# What makes a minibinder better against a winged-helix domain?

The target is a ribonuclease R winged-helix domain-containing protein from Pseudomonadota.

Target sequence: MGLAEHKREDRRLLILKALASENDYAISDMVIRSMLREYGHSESADTIRTDIAWLDEQGLVTSERVGVATVAIITDRGLDVANGHSIVPGVRRPRPGECNG

Starting binder, a minibinder: SKKIDEAKSELKEIIKRMEKKLKKKGDPEKIKALQEFRENGFTLELLDELFELFEDEDPEIRRDARQLWYLAYEVYRNQ

Modelled complex:
Amino acid sequence: MGLAEHKREDRRLLILKALASENDYAISDMVIRSMLREYGHSESADTIRTDIAWLDEQGLVTSERVGVATVAIITDRGLDVANGHSIVPGVRRPRPGECNG
Amino acid sequence: SKKIDEAKSELKEIIKRMEKKLKKKGDPEKIKALQEFRENGFTLELLDELFELFEDEDPEIRRDARQLWYLAYEVYRNQ
Repeated sequence: MGLAEHKREDRRLLILKALASENDYAISDMVIRSMLREYGHSESADTIRTDIAWLDEQGLVTSERVGVATVAIITDRGLDVANGHSIVPGVRRPRPGECNG
Repeated sequence: SKKIDEAKSELKEIIKRMEKKLKKKGDPEKIKALQEFRENGFTLELLDELFELFEDEDPEIRRDARQLWYLAYEVYRNQ
């Protein structure tokens, strides 16, 4: 597995974790990008939107357009993945204790 | 409703806090943008125009911007 795939899988898990920690389980692409920067992931807006679209295809989030923003909303299945209760290829698996915070 | 009124009250408090920080930094353009956001009813579309707040060098400004977004989304959802 290449470095880019590792980074992508890690980034996708971080997006799910950010959504799982928010009231109402919904965040815009702009807010996600800002939060990922705090975790050391400086990503383009296009990369974040591509990740949201991929997560949507897997049933881990749904997405909605509000103005110019894309709002991601985590699903029950996405919460299971964020918490390490389910495994989806393409998303890094959280380590024991990482999600129990 | 009560949820909308509570969210708007919190939005006003966060904007005051951000304006104080931005005044110390000498950033009148961001202050003006926050005032327009408040005067136009805290719409999500105006927050998109304030994307520079989400990219401010000050992590406290970035955190406050995210809080503004969450509360504006609450207002949007309950209308």

Every structure and every effect below is computed, inferred from how a structure prediction model scores the interface; nothing here is measured.

## 1. Trp69Tyr

Relative to the running best, which for now is the starting design, Trp69Tyr is predicted to make the interaction with the target weaker. Trp69 is on the binder's helix 5 and packs against the target's Ala26, Ile27, Ser28, Val31 and Val71. The variant gets no reliable modelled pose, so Tyr69's contacts can't be read. My inference is that tyrosine, being smaller, fills this largely greasy site less well. The start remains the running best.

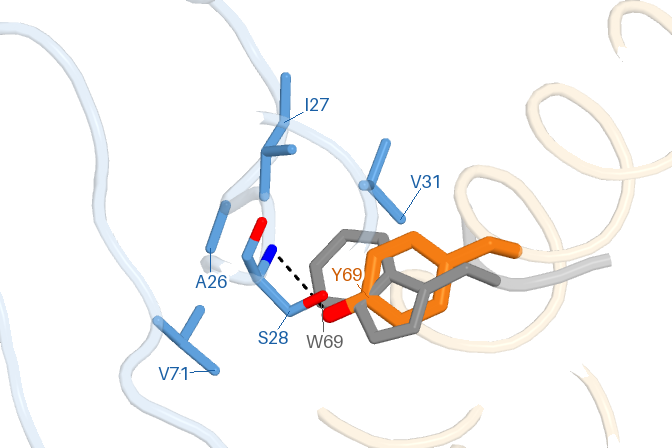
Trp69Tyr, with the old side chain in gray, the new one in orange and target residues Ala26, Ile27, Ser28, Val31 and Val71 in blue. These views use one predicted model apiece and draw its polar contacts as dashes; only those that persist from model to model count as bonds in the text.

## 2. Arg62Ala/Arg77Met

With the running best as the baseline, Arg62Ala/Arg77Met is predicted to lower affinity for the target. Both arginines are on helix 5. Arg62 packs on the target's Arg37, a like charge, while forming a salt bridge with Glu38; Arg77 pairs with Asp24. Neither replacement can form a salt bridge, which probably hurts, but the model places the variant without confidence and the two swaps can't be separated. Neither is kept.

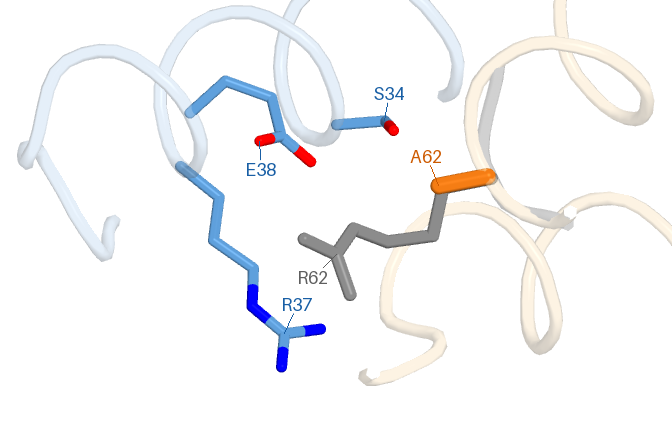
Arg62Ala, laid onto the earlier design's pose, with target residues Ser34, Arg37 and Glu38.

## 3. Glu74His/Arg77Leu

As a result of Glu74His/Arg77Leu, predicted affinity decreases. In the running best, Glu74 sits near the target's Asp24, like charge facing like, and Arg77 forms a salt bridge with that same aspartate. Swapping Glu74 removes a negative charge from the area, but leucine gives up the salt bridge, and that loss may dominate. With no trustworthy pose, this stays an inference about the pair. The running best is unchanged.

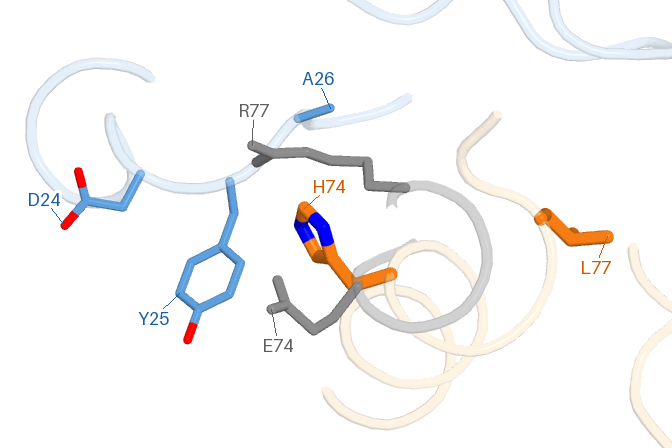
Glu74His and Arg77Leu, with target residues Asp24, Tyr25 and Ala26.

## 4. Tyr70Glu/Arg77Glu

With Tyr70Glu/Arg77Glu, the predicted affinity of the binder for the target falls. Tyr70, on helix 5, hydrogen-bonds to the target's Glu22 and packs on Glu22 and Val31; Arg77 pairs with Asp24. The swaps would put a negative charge near each of two acidic target residues, so repulsion is the likely problem. The modelled pose is too uncertain to show it, or to split the blame. Both swaps are dropped.

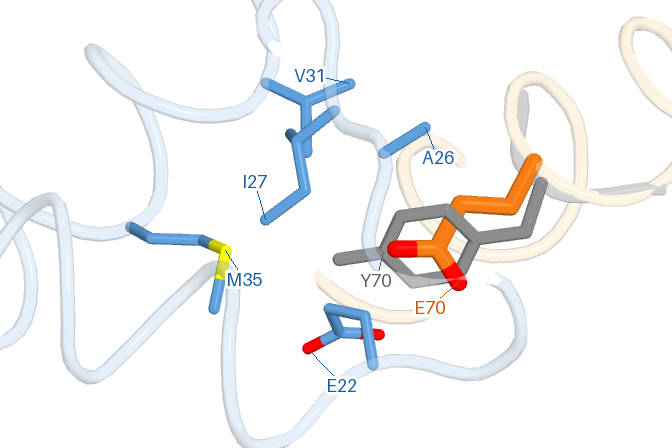
Tyr70Glu, laid onto the earlier design's pose, with target residues Glu22, Ala26, Ile27, Val31 and Met35.

## 5. Arg62His

Flag on Arg62His: possible no-op for affinity, as predicted. Arg62's packing on the target's Arg37 and its salt bridge with Glu38 give way to a hydrogen bond from His62 to Ser34. The whole pose also shifts. Phe51 gains Val31 and Ser34, and Glu52 gains Met30, while Phe54 loses Val31, Arg66 loses its hydrogen bond to Ser34, and Trp69 loses Val71. The gains and losses may roughly cancel. The swap isn't carried forward.

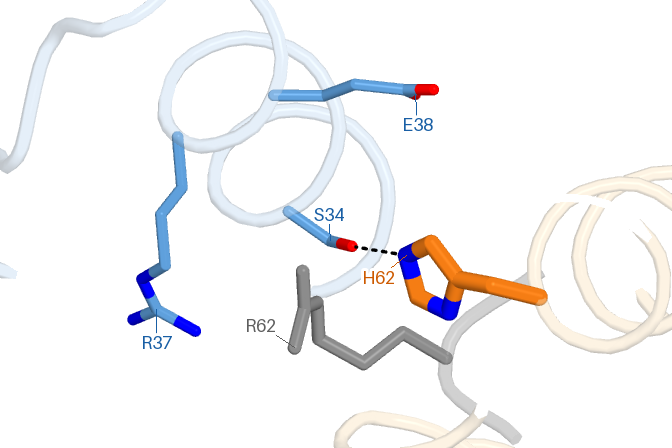
Arg62His, with target residues Ser34, Arg37 and Glu38.

## 6. Tyr73Val

Carrying Tyr73Val, the binder is predicted to form an interaction with the target that is weaker than that of the running best. Tyr73, on helix 5, packs on the target's Ala26 and Val71. Valine is also greasy but much smaller and has no ring, so it probably covers less of that surface. The variant's pose isn't dependable enough to confirm this. Tyr73 stays.

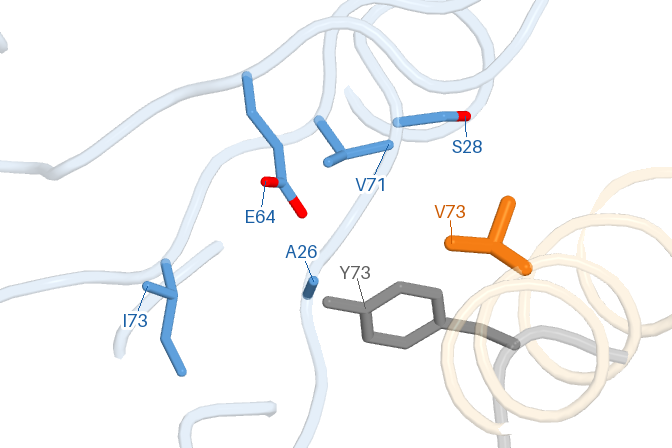
Tyr73Val, with target residues Ala26, Ser28, Glu64, Val71 and Ile73.

## 7. Asp48His/Pro59Tyr

Relative to the running best, Asp48His/Pro59Tyr is predicted to make the interaction with the target much stronger. On helix 3, Asp48 packs only on the target's Val68. His48 instead packs on Ser28, Met30, Val66 and Ala69, and hydrogen-bonds to the backbone of Val66. At the other swap, on helix 5, Pro59 has only a marginal contact with Glu38, while Tyr59 packs on it. Elsewhere, Glu45 gains Val66 and Trp69 gains a hydrogen bond to Ser28. A plausible reason is the broader contact, but no variant separates the two swaps. Both are carried forward in the new running best.

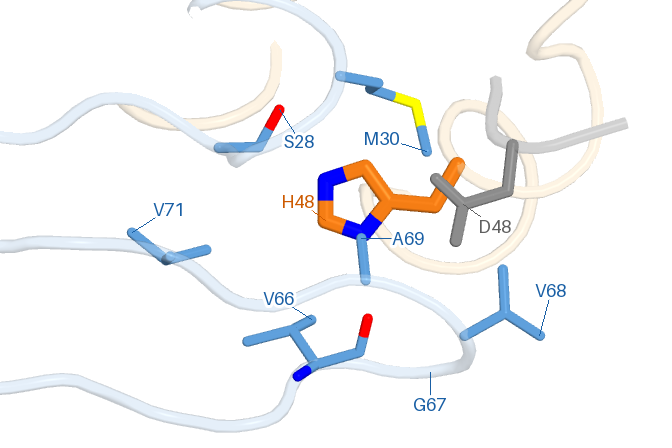
Asp48His, with target residues Ser28, Met30, Val66, Gly67, Val68, Ala69 and Val71.

## 8. Glu49Ser/Arg77Met

With the running best as the baseline, Glu49Ser/Arg77Met is predicted to lower affinity for the target sharply. Glu49, on helix 3, packs on the target's Val68, and Arg77 holds its salt bridge with Asp24. Serine is shorter and methionine is uncharged, so lost reach and a lost charge pair are both reasonable suspects. The model settles on no clear pose, leaving their shares unknown. Neither swap is kept.

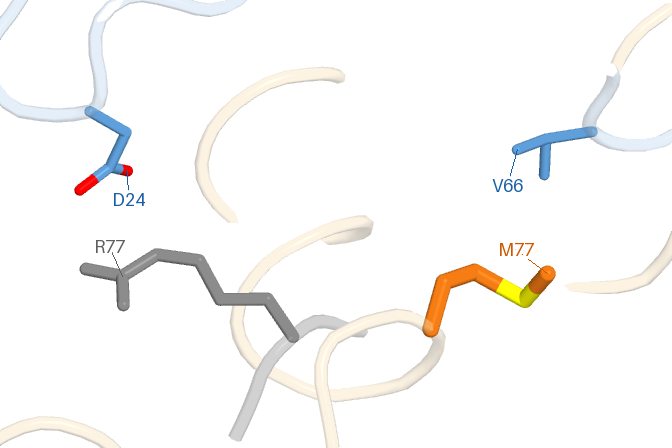
Arg77Met, laid onto the earlier design's pose, with target residues Asp24 and Val66.

## 9. Arg66Ile

As a result of Arg66Ile, predicted affinity decreases by a wide margin. Arg66, on helix 5, packs on the target's Val31 and Ser34, hydrogen-bonds to Ser34 and forms a salt bridge with Glu38. Isoleucine can't make the two polar contacts, though it could still suit Val31. Since the new pose is unreliable, the contacts don't explain so large a drop. Arg66 stays for now.

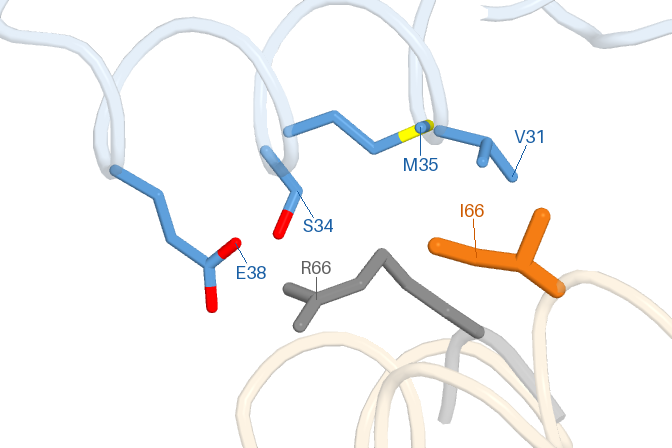
Arg66Ile, with target residues Val31, Ser34, Met35 and Glu38.

## 10. Arg62Lys/Tyr70Phe

With Arg62Lys/Tyr70Phe, the predicted affinity of the binder for the target falls a long way. Lys62 keeps the positive charge but is left with only a slight contact with the target's Glu38. Phe70 still packs on Glu22 and picks up Ile27, but loses Val31 and the hydrogen bond to Glu22, which phenylalanine has no hydroxyl to make. Phe51, Glu55 and Arg66 each gain a contact, while Glu45 and His48 lose Val66. Weaker polar contact may be part of the cause, but the swaps are tested only together. Neither is kept.

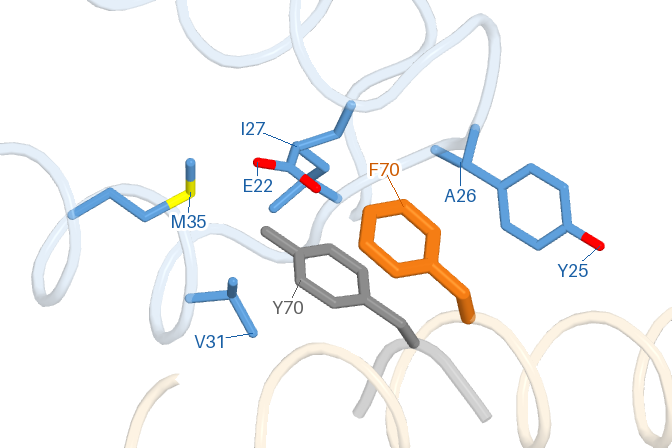
Tyr70Phe, with target residues Glu22, Tyr25, Ala26, Ile27, Val31 and Met35.

## 11. Tyr76Met/Arg77His

Flag on Tyr76Met/Arg77His: possible affinity loss, and a large one by prediction. In the running best, Tyr76 packs on the target's Val66 and hydrogen-bonds to Glu64, next to Arg77 with its salt bridge to Asp24. Methionine can still be greasy but has no hydroxyl for Glu64, which may matter. No firm pose emerges, and the pair can't be untangled. The running best stands.

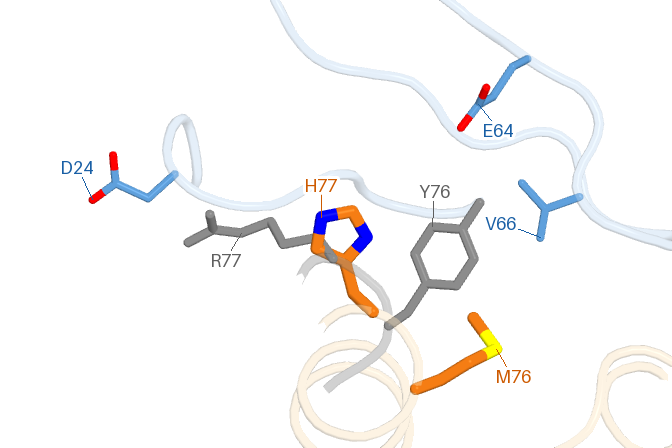
Tyr76Met and Arg77His, with target residues Asp24, Glu64 and Val66.

## 12. Phe54Ser/Tyr73Leu

Carrying Phe54Ser/Tyr73Leu, the binder is predicted to form an interaction with the target that is far weaker than that of the running best. Phe54, on helix 4, packs on the target's Met30 and Val31, and its backbone hydrogen-bonds to Ser34. Tyr73 packs on Asp24 and Ala26. The variant loses two aromatic rings at once, a likely cost in buried surface, though the pose is too unsure to say which matters more. Both originals remain.

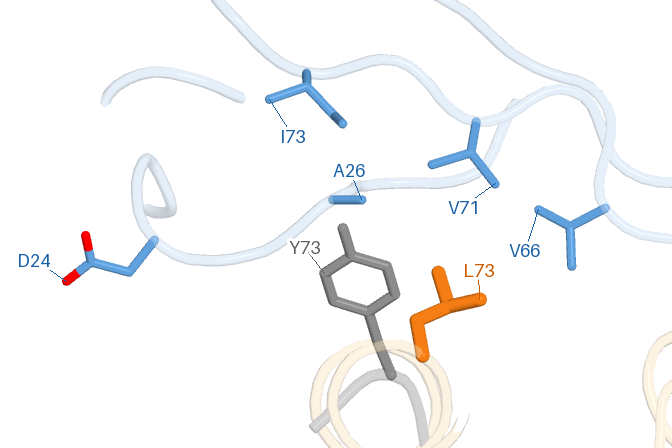
Tyr73Leu, with target residues Asp24, Ala26, Val66, Val71 and Ile73.

## 13. Tyr70Arg

Relative to the running best, Tyr70Arg is predicted to make the interaction with the target stronger. Tyr70's hydrogen bond to the target's Glu22 is replaced by a salt bridge from Arg70, which still packs on Glu22 but gives up Val31. The likely reason is opposite charges meeting. This swap was made alone, so the predicted gain is its own. Arg70 joins the running best.

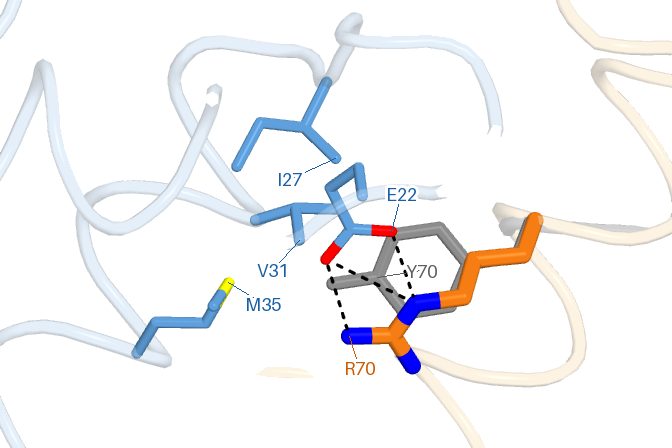
Tyr70Arg, with target residues Glu22, Ile27, Val31 and Met35.

## 14. Tyr76Val

With the running best as the baseline, Tyr76Val is predicted to lower affinity for the target. Tyr76 hydrogen-bonds to the target's Glu64 and packs on Val66; Val76 keeps no lasting contact with the target. Trp69 also loses its hydrogen bond to Ser28. Valine is probably too small, and has no polar group for Glu64. Tyr76 stays.

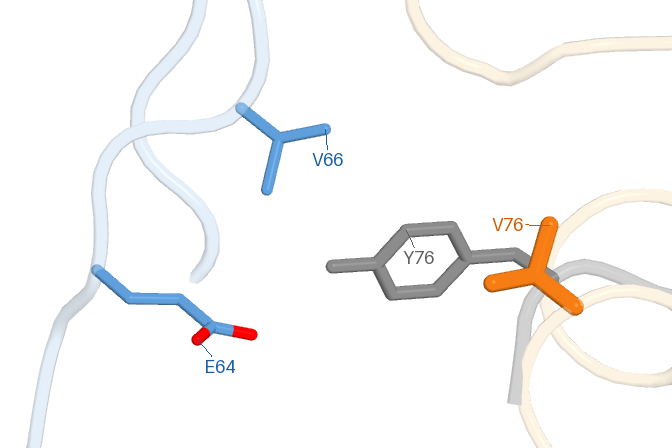
Tyr76Val, with target residues Glu64 and Val66.

## 15. Glu45Asp/Asp58Pro

As a result of Glu45Asp/Asp58Pro, predicted affinity decreases by a large margin. Glu45 packs on the target's Val66; the shorter Asp45 only grazes Gly67 and Val68. Residue 58, in a loop, has no steady target contact before or after. His48 gains Val68 but loses Ser28 and both its packing and its hydrogen bond at Val66, while Phe51 gains Val31. The shorter side chain may contribute, but proline's share is unknown. Neither swap is kept.

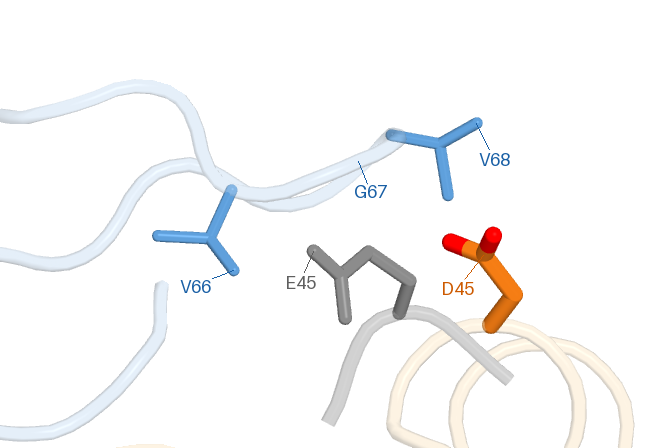
Glu45Asp, with target residues Val66, Gly67 and Val68.

## 16. Arg66Ile/Arg77Lys

With Arg66Ile/Arg77Lys, the predicted affinity of the binder for the target rises. Ile66 packs on the target's Val31 and Met35, giving up the polar contacts with Ser34 and Glu38. Lys77 keeps the salt bridge with Asp24 and packs on it too. Glu74 now sits close to Asp24, and Arg70 loses its packing on Glu22. Arg66Ile came out far worse in variant 9, but there residue 70 was tyrosine and residue 77 arginine. The contacts don't show which difference matters. Both swaps are carried forward.

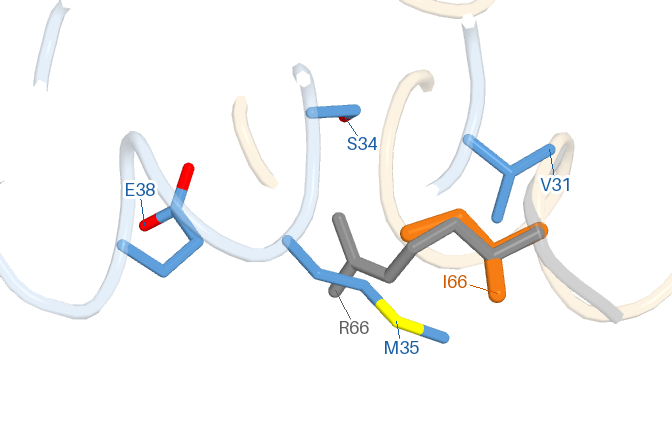
Arg66Ile, with target residues Val31, Ser34, Met35 and Glu38.

## The overall best

The last running best is the best overall, predicted to bind far more strongly than the start. It carries Asp48His, Pro59Tyr, Arg66Ile, Tyr70Arg and Arg77Lys.

Final binder: SKKIDEAKSELKEIIKRMEKKLKKKGDPEKIKALQEFRENGFTLELLHELFELFEDEDYEIRRDAIQLWRLAYEVYKNQ

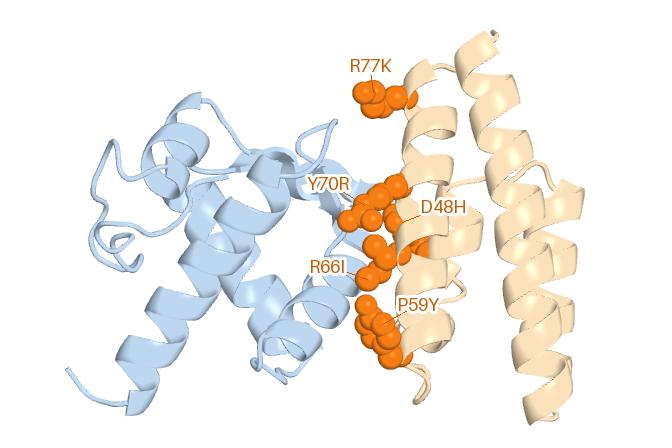
The whole final complex, with the target in pale blue, the binder in pale orange and the side chains that differ from the start as orange spheres.

## What this target wants from a binder

The predictions favor large aromatics along helix 5. Trp69 covers the patch around Ala26, Ile27, Ser28, Val31 and Val71, and even tyrosine falls short there. Tyr73 and Tyr76 each do worse as valine. Phe54 on helix 4 looks similar, though it was tested only alongside Tyr73Leu.

Near the target's acidic Glu22 and Asp24, they favor positive charge. Arg70 helps on its own. At 77, lysine appears in the best design, while methionine, leucine, glutamate and histidine all sit in weaker variants, always with a second swap. Avoid adding negative charge here.

On helix 3, His48 suits the area around Val66, but its gain is shared with Tyr59. Keeping Glu45 and Glu49 looks prudent, on paired evidence only.

Two positions call for caution. Arg62 tolerates histidine in the starting design, while alanine and lysine appear only in weaker pairs. Isoleucine at 66 depends on its surroundings, so retest it whenever its neighbors change.